Scientist: The target is a Streptomyces peptidase M41 domain-containing protein: MSSDISVIEEPSGIAVHEAAHAVIHAVGGGNFRYVTLRPRLAGRSGHVYGVVNAGPAAILAGPLAKAIWEGAEGFLTHMIEQGGCDDIELFFEVVALGEEGEWIERSGELVIKHWDEILMVARMLERRRTLTALQVRAILTELSKETA

The starting design is a 73-residue minibinder: MRRDPEEVLEEIAREAEEELESFGISTSSIPAVGDVLFAYLVFRRLRARGLLEEFMREDGRERILEWLRRRRR

A model of the two together, with the target as the first chain:
Amino acid sequence: MSSDISVIEEPSGIAVHEAAHAVIHAVGGGNFRYVTLRPRLAGRSGHVYGVVNAGPAAILAGPLAKAIWEGAEGFLTHMIEQGGCDDIELFFEVVALGEEGEWIERSGELVIKHWDEILMVARMLERRRTLTALQVRAILTELSKETA
Amino acid sequence: MRRDPEEVLEEIAREAEEELESFGISTSSIPAVGDVLFAYLVFRRLRARGLLEEFMREDGRERILEWLRRRRR
């Protein structure tokens, strides 16, 4: 906090996880109210609130991005402490039988394609704890101008 | 049934790998995808068999990490 050095703070795995949900949902045209690091329940991680029509790729994006960021060991620690992974369970509940591989590959491709957006949103989440959907979309718009 | 516990655990790991392979994923450029899903599938199978708590008490985390290291090759 007392340094003048411009340090790119590494976001937590929780921030990356929630940012991936929000970003991948948003790039698919989905709506939500906000994304936050504040837990919904005591001892739980953050969440994306007000999600409408979450697709399988956005559901799986959270755990995939966290695993890319922290490695498998970090993901395993979380899964062991929570007794599973609710997002992956939900993914398998919503994906049609026989379509699992297609959606898994799409989620991974989207997470990699939008990795810079995910990290930027995660860093902003660490600073502000909560971002509205408008704030997330503004970030996405600014980054897309640099590639157009 | 006088099954070696190690044989049961190896069976669970093999079944998880087979299920993952059945999805037909070409994810060699994204190793974390396979790792995440493999670990989850092992967890689900352990839970379904009522073995999860015992497995975690007996170095289950290190066992899964060892399996993941082998998959990365």
């Amino acid at each position: 906090m007392s340094s003048d050095i411009s340090v790119i703070e590494e976001p937590s795995g929780i921030a990356v996880h929630e940012a991936a949900h929000a970003v991948i949902h948003a790039v698919g045209g989905g709506n939500f109210r906000y994304v936050t690091l504040r837990p919904r329940l005591a001892g739980r991680s953050g969440h994306v609130y007000g999600v409408v029509n979450a697709g399988p790729a956005a559901i799986l994006a959270g755990p995939l991005a966290k695993a890319i960021w922290e490695g498998a060991e970090g993901f395993l620690t979380h899964m062991i402490e929570q007794g599973g992974c609710d997002d992956i369970e939900l993914f398998f509940e919503v994906v049609a039988l026989g379509e699992e591989g297609e959606w898994i590959e799409r989620s991974g491709e989207l997470v990699i394609k939008h990795w810079d957006e995910i990290l930027m949103v995660a860093r902003m989440l660490e600073r502000r704890r909560t971002l509205t959907a408008l704030q997330v979309r503004a970030i996405l718009t600014e980054l897309s101008k640099e590639t157009a | 049934m006088r099954r070696d516990p190690e044989e049961v655990l190896e069976e669970i790991a093999r079944e998880a790998e087979e299920e993952l392979e059945s999805f037909g994923i070409s994810t060699s450029s994204i190793p974390a995808v396979g790792d995440v899903l493999f670990a989850y599938l092992v967890f689900r199978r352990l839970r379904a068999r009522g073995l999860l708590e015992e497995f975690m008490r007996e170095d289950g985390r290190e066992r899964i990490l060892e399996w993941l290291r082998r998959r990365r090759r």

What does the site look like?

Colleague: It is mostly helical and hydrophobic, with glutamates around it. Binder helix 2 lies across target Leu64, Phe75, Met79 and Phe92. Helix 1 and the following loop reach target Ile104, while helices 3 and 4 cover target Leu76 and Ile80. All structures and binding outcomes here are computed, with none confirmed by measurement.

Scientist: Each trial alters the best binder so far, the template. What do A39S and M56R do?

Colleague: They are predicted to improve binding, and both enter the template. In helix 2, Ser39 sits more firmly against target Leu76 than alanine does. In helix 3, Arg56 replaces methionine's packing against target Ile80 with a hydrogen bond to its backbone. Either change could account for the gain.

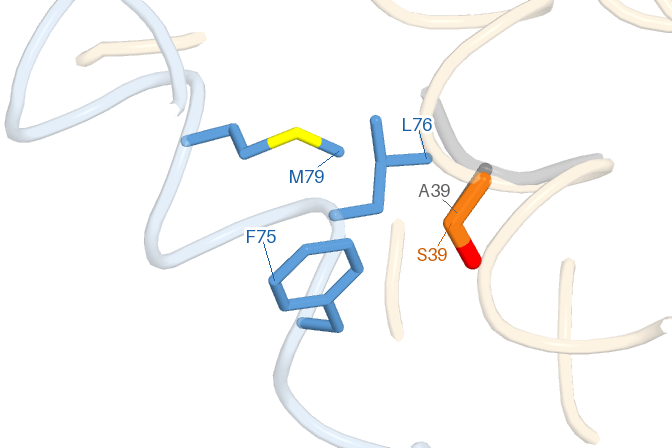
A39S beside target Phe75, Leu76 and Met79, with the old side chain gray, the new one orange and target residues blue. Throughout, dashed lines are the polar contacts of just the one model drawn; the discussion ignores those that don't recur across predictions.

Scientist: What about R47K, I64V and L65D?

Colleague: Together they are predicted to be helpful, and all are carried forward. In helix 4, Val64 keeps target Leu76 and Thr77 and adds Ile80, while Asp65 trades leucine's packing for a hydrogen bond to target Thr77. Lys47 gives up a salt bridge to target Glu89, a loss that a better fit of helix 4 may outweigh.

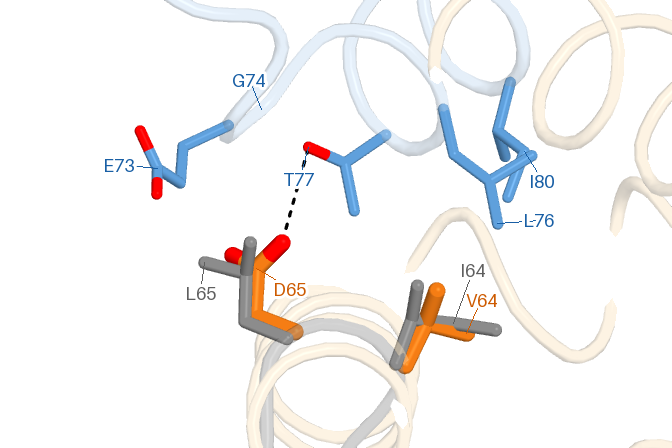
I64V and L65D near target Leu76, Thr77 and Ile80.

Scientist: And F23W with I30V?

Colleague: These are predicted to be harmless but bring no gain, so the template stays. In helix 1, Trp23 retains phenylalanine's contacts with target Phe92, Glu100 and Ile104 and adds Gly101, suggesting that either aromatic fits. In the loop, Val30 exchanges target Ile68 for Ile112.

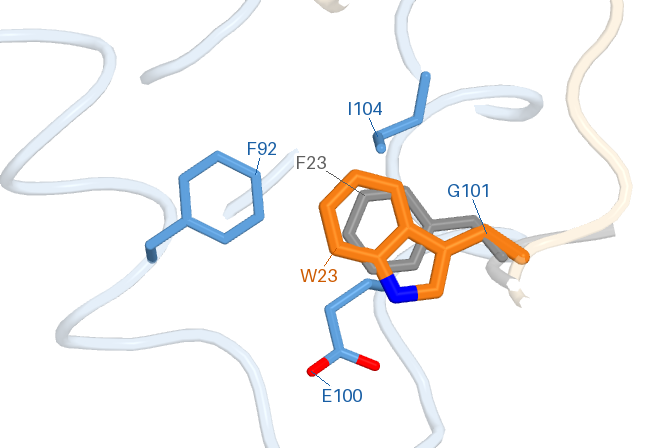
F23W among target Phe92, Glu100, Gly101 and Ile104.

Scientist: How do D35H and R61E fare?

Colleague: They are predicted to impair binding. Binder Arg61 forms a salt bridge with target Glu81, whereas Glu61 puts two negative charges together. Repulsion is a plausible cause, although His35, now resting against target Ala72, may contribute.

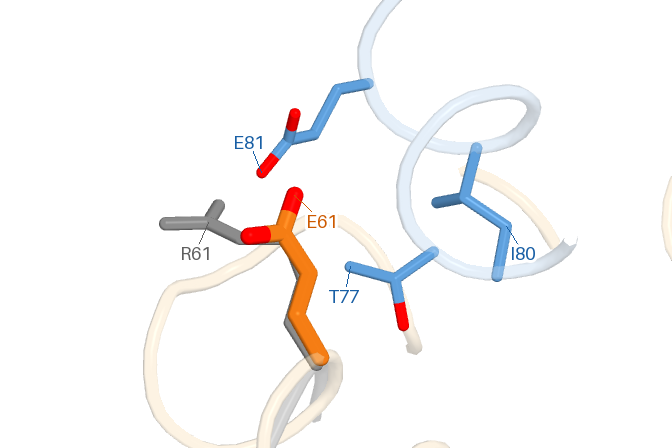
R61E beside target Thr77, Ile80 and Glu81.

Scientist: What happens with F43M and R61Y?

Colleague: This pair is predicted to be very harmful. In helix 2, Phe43 covers target Met79, Ile80, Gly83 and Gly84, and methionine misses Gly83. A flat ring may suit the backbone that glycines leave exposed. Tyr61 also loses the salt bridge to target Glu81, so the effects cannot be separated.

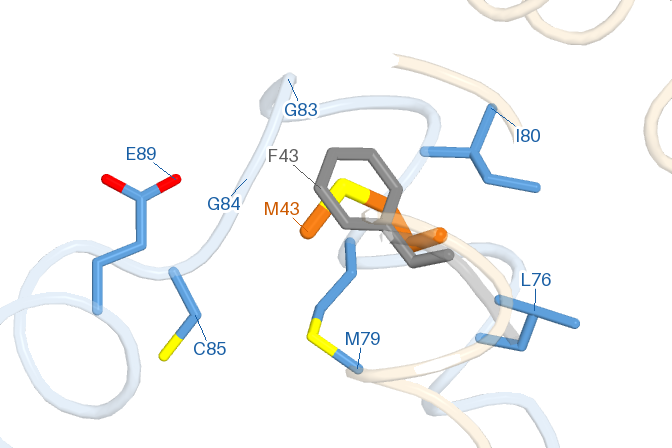
F43M near target Met79, Ile80, Gly83 and Gly84.

Scientist: And F43V with R56Y?

Colleague: They are predicted to impair binding severely. Val43 meets target Ile80 and Cys85 but leaves Met79 and both glycines, probably because it is too short to span them. Tyr56 hydrogen-bonds to target Glu81 in place of the Ile80 backbone and adds packing, without rescuing the pair.

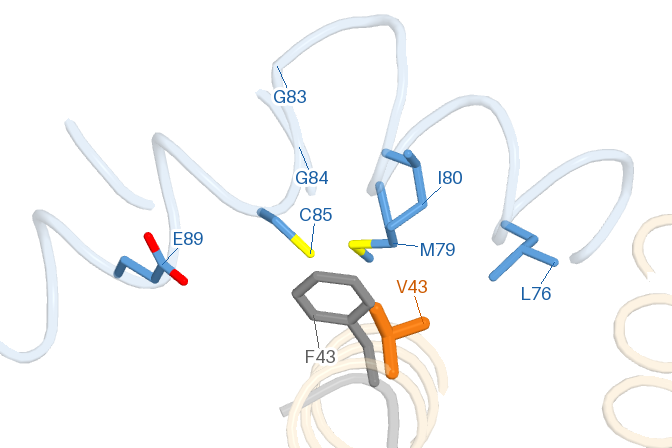
F43V with target Met79, Ile80, Gly84 and Cys85.

Scientist: What do L52P, R61Q and V64F give?

Colleague: The set is predicted to be harmful. Gln61 loses the salt bridge to target Glu81, and Phe64, despite its bulk, keeps target Leu76 but not Thr77 or Ile80. Binder Leu52 only grazes the target, but proline there may distort helix 3, where Arg56 loses its hydrogen bond.

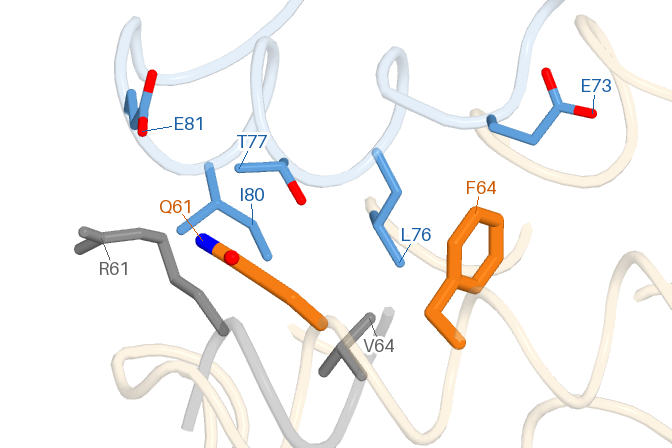
R61Q and V64F near target Leu76, Thr77, Ile80 and Glu81.

Scientist: How about V42I, F43N and D65S?

Colleague: These are predicted to impair binding greatly. Asn43 hydrogen-bonds to the backbone of target Met79 and Gly84 but gives up Ile80, suggesting that polar bonds replace the ring's packing poorly. Ile42 meets target Leu76 just as valine does, while Ser65 loses the hydrogen bond to target Thr77.

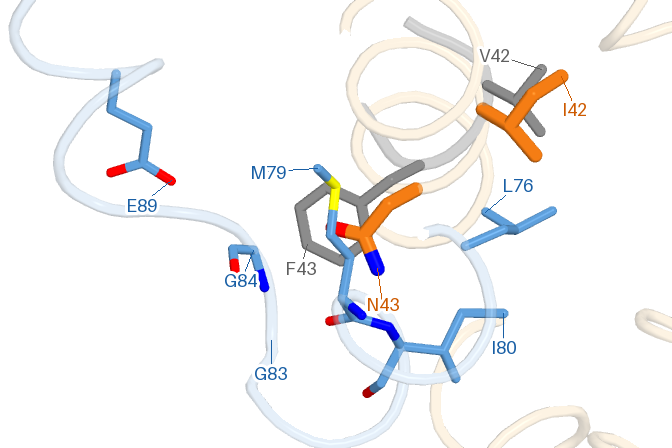
F43N and V42I beside target Leu76, Met79, Ile80 and Gly84.

Scientist: And A13G, I25L and S29L?

Colleague: Binding is predicted to be about unchanged, and none is kept. In the loop, Leu25 retains target Ile104 and adds Gly101 and Glu105, which binder Leu29 also brushes. Binder position 13 stays off the interface. Losses elsewhere, including binder Val36's contact with target Leu64, may offset the additions.

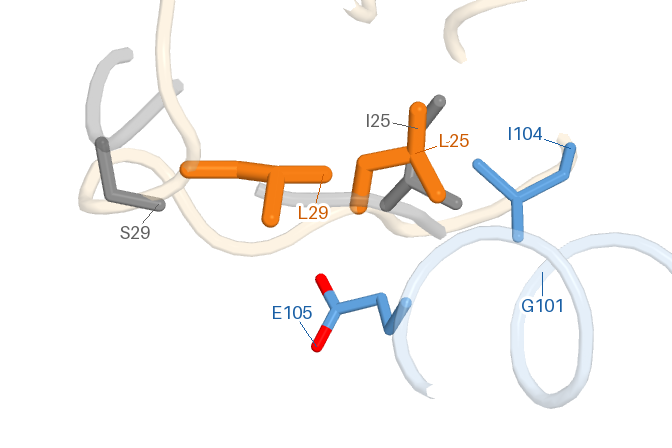
I25L and S29L near target Gly101, Ile104 and Glu105.

Scientist: What comes of V36A, Y40K and R56E?

Colleague: They are predicted to be very harmful. The binder cannot be placed reliably, so its new contacts are unknown. In the template, Val36 touches target Leu64 and Phe75, and Tyr40 spans target Met79, Ile88, Glu89 and Phe92. Shrinking one and charging the other plausibly undermines this hydrophobic center, and Glu56 cannot donate arginine's hydrogen bond.

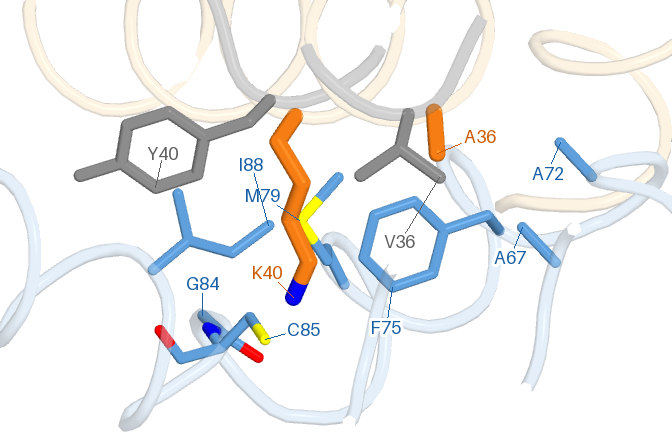
Y40K and V36A laid onto the template's pose, near target Phe75, Met79 and Ile88.

Scientist: What about D35A with F43N?

Colleague: That combination is predicted to impair binding. Binder position 35 only skims target Ala72 with either side chain, while Asn43 keeps target Met79 but loses Ile80, Gly83 and Gly84. The missing ring is the likelier cause.

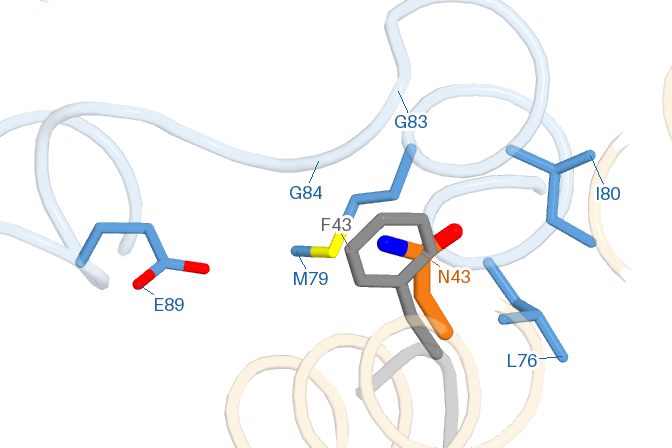
F43N beside target Met79, Ile80, Gly83 and Gly84.

Scientist: And F43N with F23S?

Colleague: This trial is predicted to be strongly harmful. Asn43 again holds only target Met79, here with a backbone hydrogen bond, and Ser23 loses the contacts with target Phe92, Glu100 and Ile104. The larger penalty than in the previous trial suggests that binder Phe23 matters too.

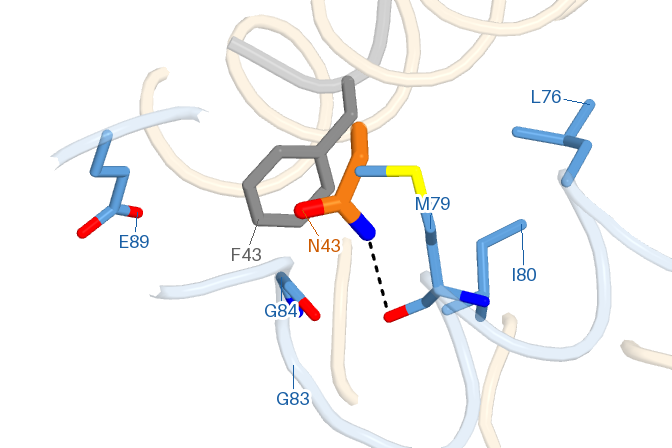
F43N with target Leu76, Met79 and Ile80.

Scientist: How do S26N and R61V do?

Colleague: They are predicted to be harmless, without displacing the template. Asn26 preserves the hydrogen bond to target Glu105, which uses the binder's backbone. Val61 keeps target Thr77 but loses the Glu81 salt bridge, and binder Asp65 loses its hydrogen bond. Both of those interactions therefore look dispensable.

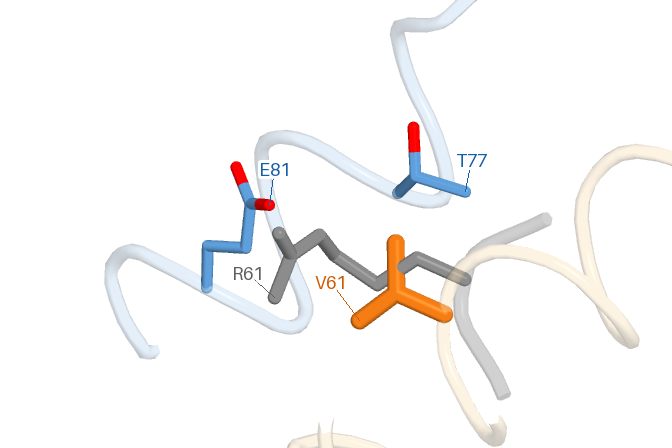
R61V next to target Thr77 and Glu81.

Scientist: What do I25V, Y40F and R44L do?

Colleague: They are predicted to impair binding sharply, and the binder shifts. Phe40, lacking tyrosine's hydroxyl, leaves target Met79, Glu89 and Phe92 for a patch around Leu60 and Leu64. Leu44 also engages target Leu60, where arginine only brushes Phe92, and Val25 loses target Ile104. The greasier helix may favor a different placement, which pulls binder Phe23 off target Phe92.

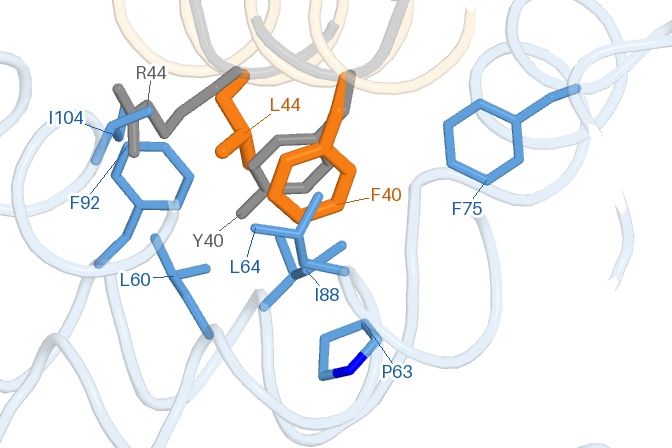
Y40F and R44L near target Leu60, Leu64 and Ile88, with the old binder laid onto the new pose.

Scientist: And F23L, I30V and A32M?

Colleague: These are predicted to be very harmful, again with the binder repositioned. Leu23 has no stable target contact, Val30 moves to target Glu105, and Met32 meets target Leu64 and Gly108 instead of Ala67 and Ile68. Since I30V is tolerated alongside F23W, the lost ring or methionine's bulk is more suspect.

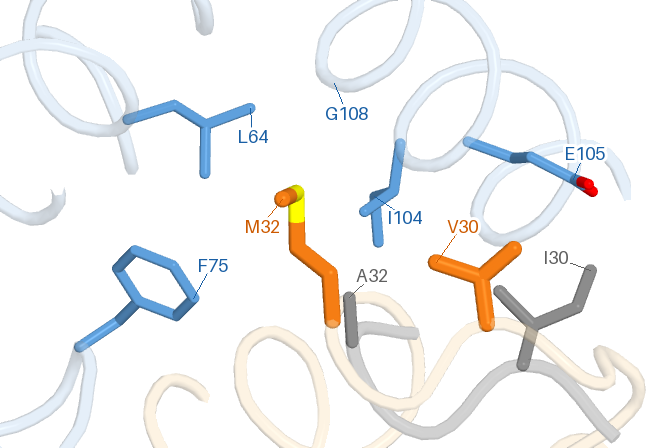
A32M and I30V near target Leu64, Glu105 and Gly108, with the old binder laid onto the new pose.

Scientist: What about V36L and L37R?

Colleague: The pair is predicted to impair binding heavily. Leu36 leaves target Leu64 and reaches Leu60, Ile88 and Ile104. Arg37 keeps target Ile104 but loses Phe92, and binder Phe23 loses its usual partners. Extra bulk and a charge probably fit poorly on this hydrophobic face.

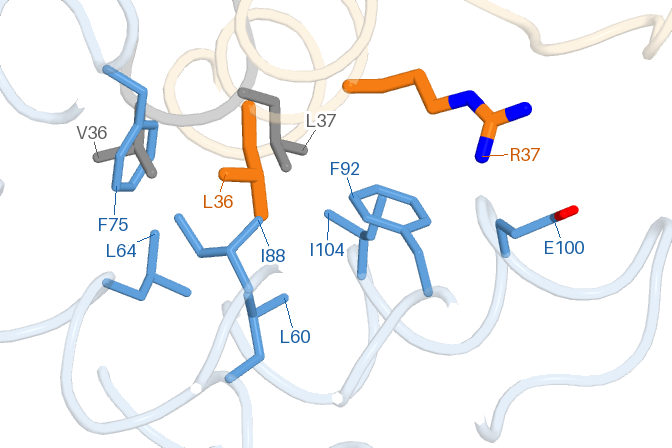
V36L and L37R among target Leu64, Phe75, Phe92 and Ile104.

Scientist: How do V33S and W67H fare?

Colleague: They are predicted to be harmful. Binder Val33 rests against target Leu64, which the smaller, polar serine only grazes. His67 loses tryptophan's faint contact with target Leu76. Reduced hydrophobic cover may explain it, though either change could contribute.

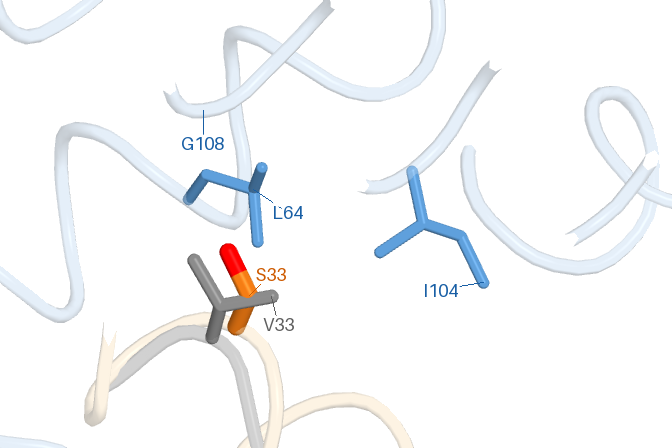
V33S near target Leu64, Ile104 and Gly108.

Scientist: And F23I with R56F?

Colleague: They are predicted to impair binding severely. Ile23 gains a backbone hydrogen bond with target Gly101 but loses Phe92 and Ile104, so hydrophobicity without a ring seems insufficient. Phe56 lies against target Leu76 and Ile80 but cannot supply arginine's hydrogen bond.

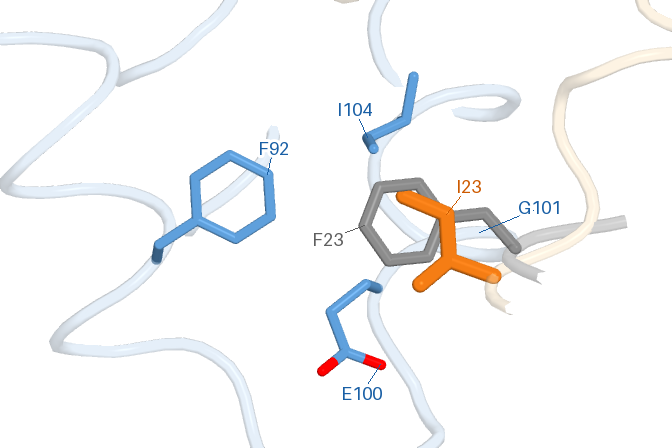
F23I beside target Phe92, Glu100, Gly101 and Ile104.

Scientist: What happens with F23N, R56S and R61Y?

Colleague: The set is predicted to be harmful. Asn23 only skims target Glu100 and Gly101, Ser56 loses the bond to target Ile80, and Tyr61 loses the salt bridge. The contacts do not explain why the penalty is milder than in other trials that remove the ring at 23.

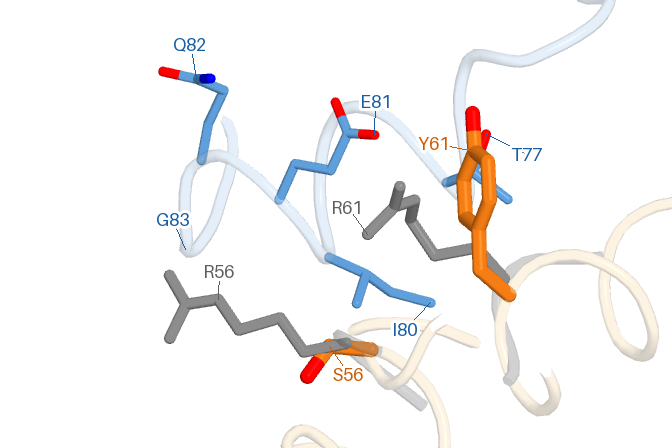
R61Y and R56S near target Thr77, Ile80 and Glu81.

Scientist: Which design is best overall?

Colleague: The template carrying A39S, R47K, M56R, I64V and L65D. It is predicted to improve binding over the start, and its interface is modelled with confidence: MRRDPEEVLEEIAREAEEELESFGISTSSIPAVGDVLFSYLVFRRLKARGLLEEFRREDGRERVDEWLRRRRR

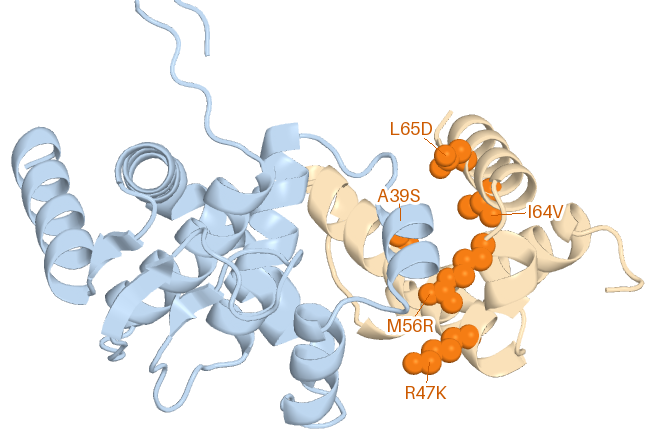
The final complex, with the target pale blue, the binder pale orange and side chains that differ from the start as orange spheres.

Scientist: So what does this target want from a binder?

Colleague: The predictions favor a closely fitted hydrophobic face with aromatic anchors, although the changes come in groups, so individual roles are inferred. Binder position 23 takes phenylalanine or tryptophan against target Phe92 and Ile104. Tyr40 spans target Met79, Ile88 and Phe92, and Phe43 covers target Ile80 and the nearby glycines. Binder Ala32, Val33, Val36 and Leu37 fill the space between them.

Toward the edge, the favored binder has Ser39 and Val64 against target Leu76, and Arg56 donating a hydrogen bond to the target Ile80 backbone. The binder's loop tolerates some variation, and position 61 can do without its salt bridge. The predictions argue against removing the aromatic rings, adding bulk or charge to the contact face of helix 2, and placing a negative charge beside target Glu81.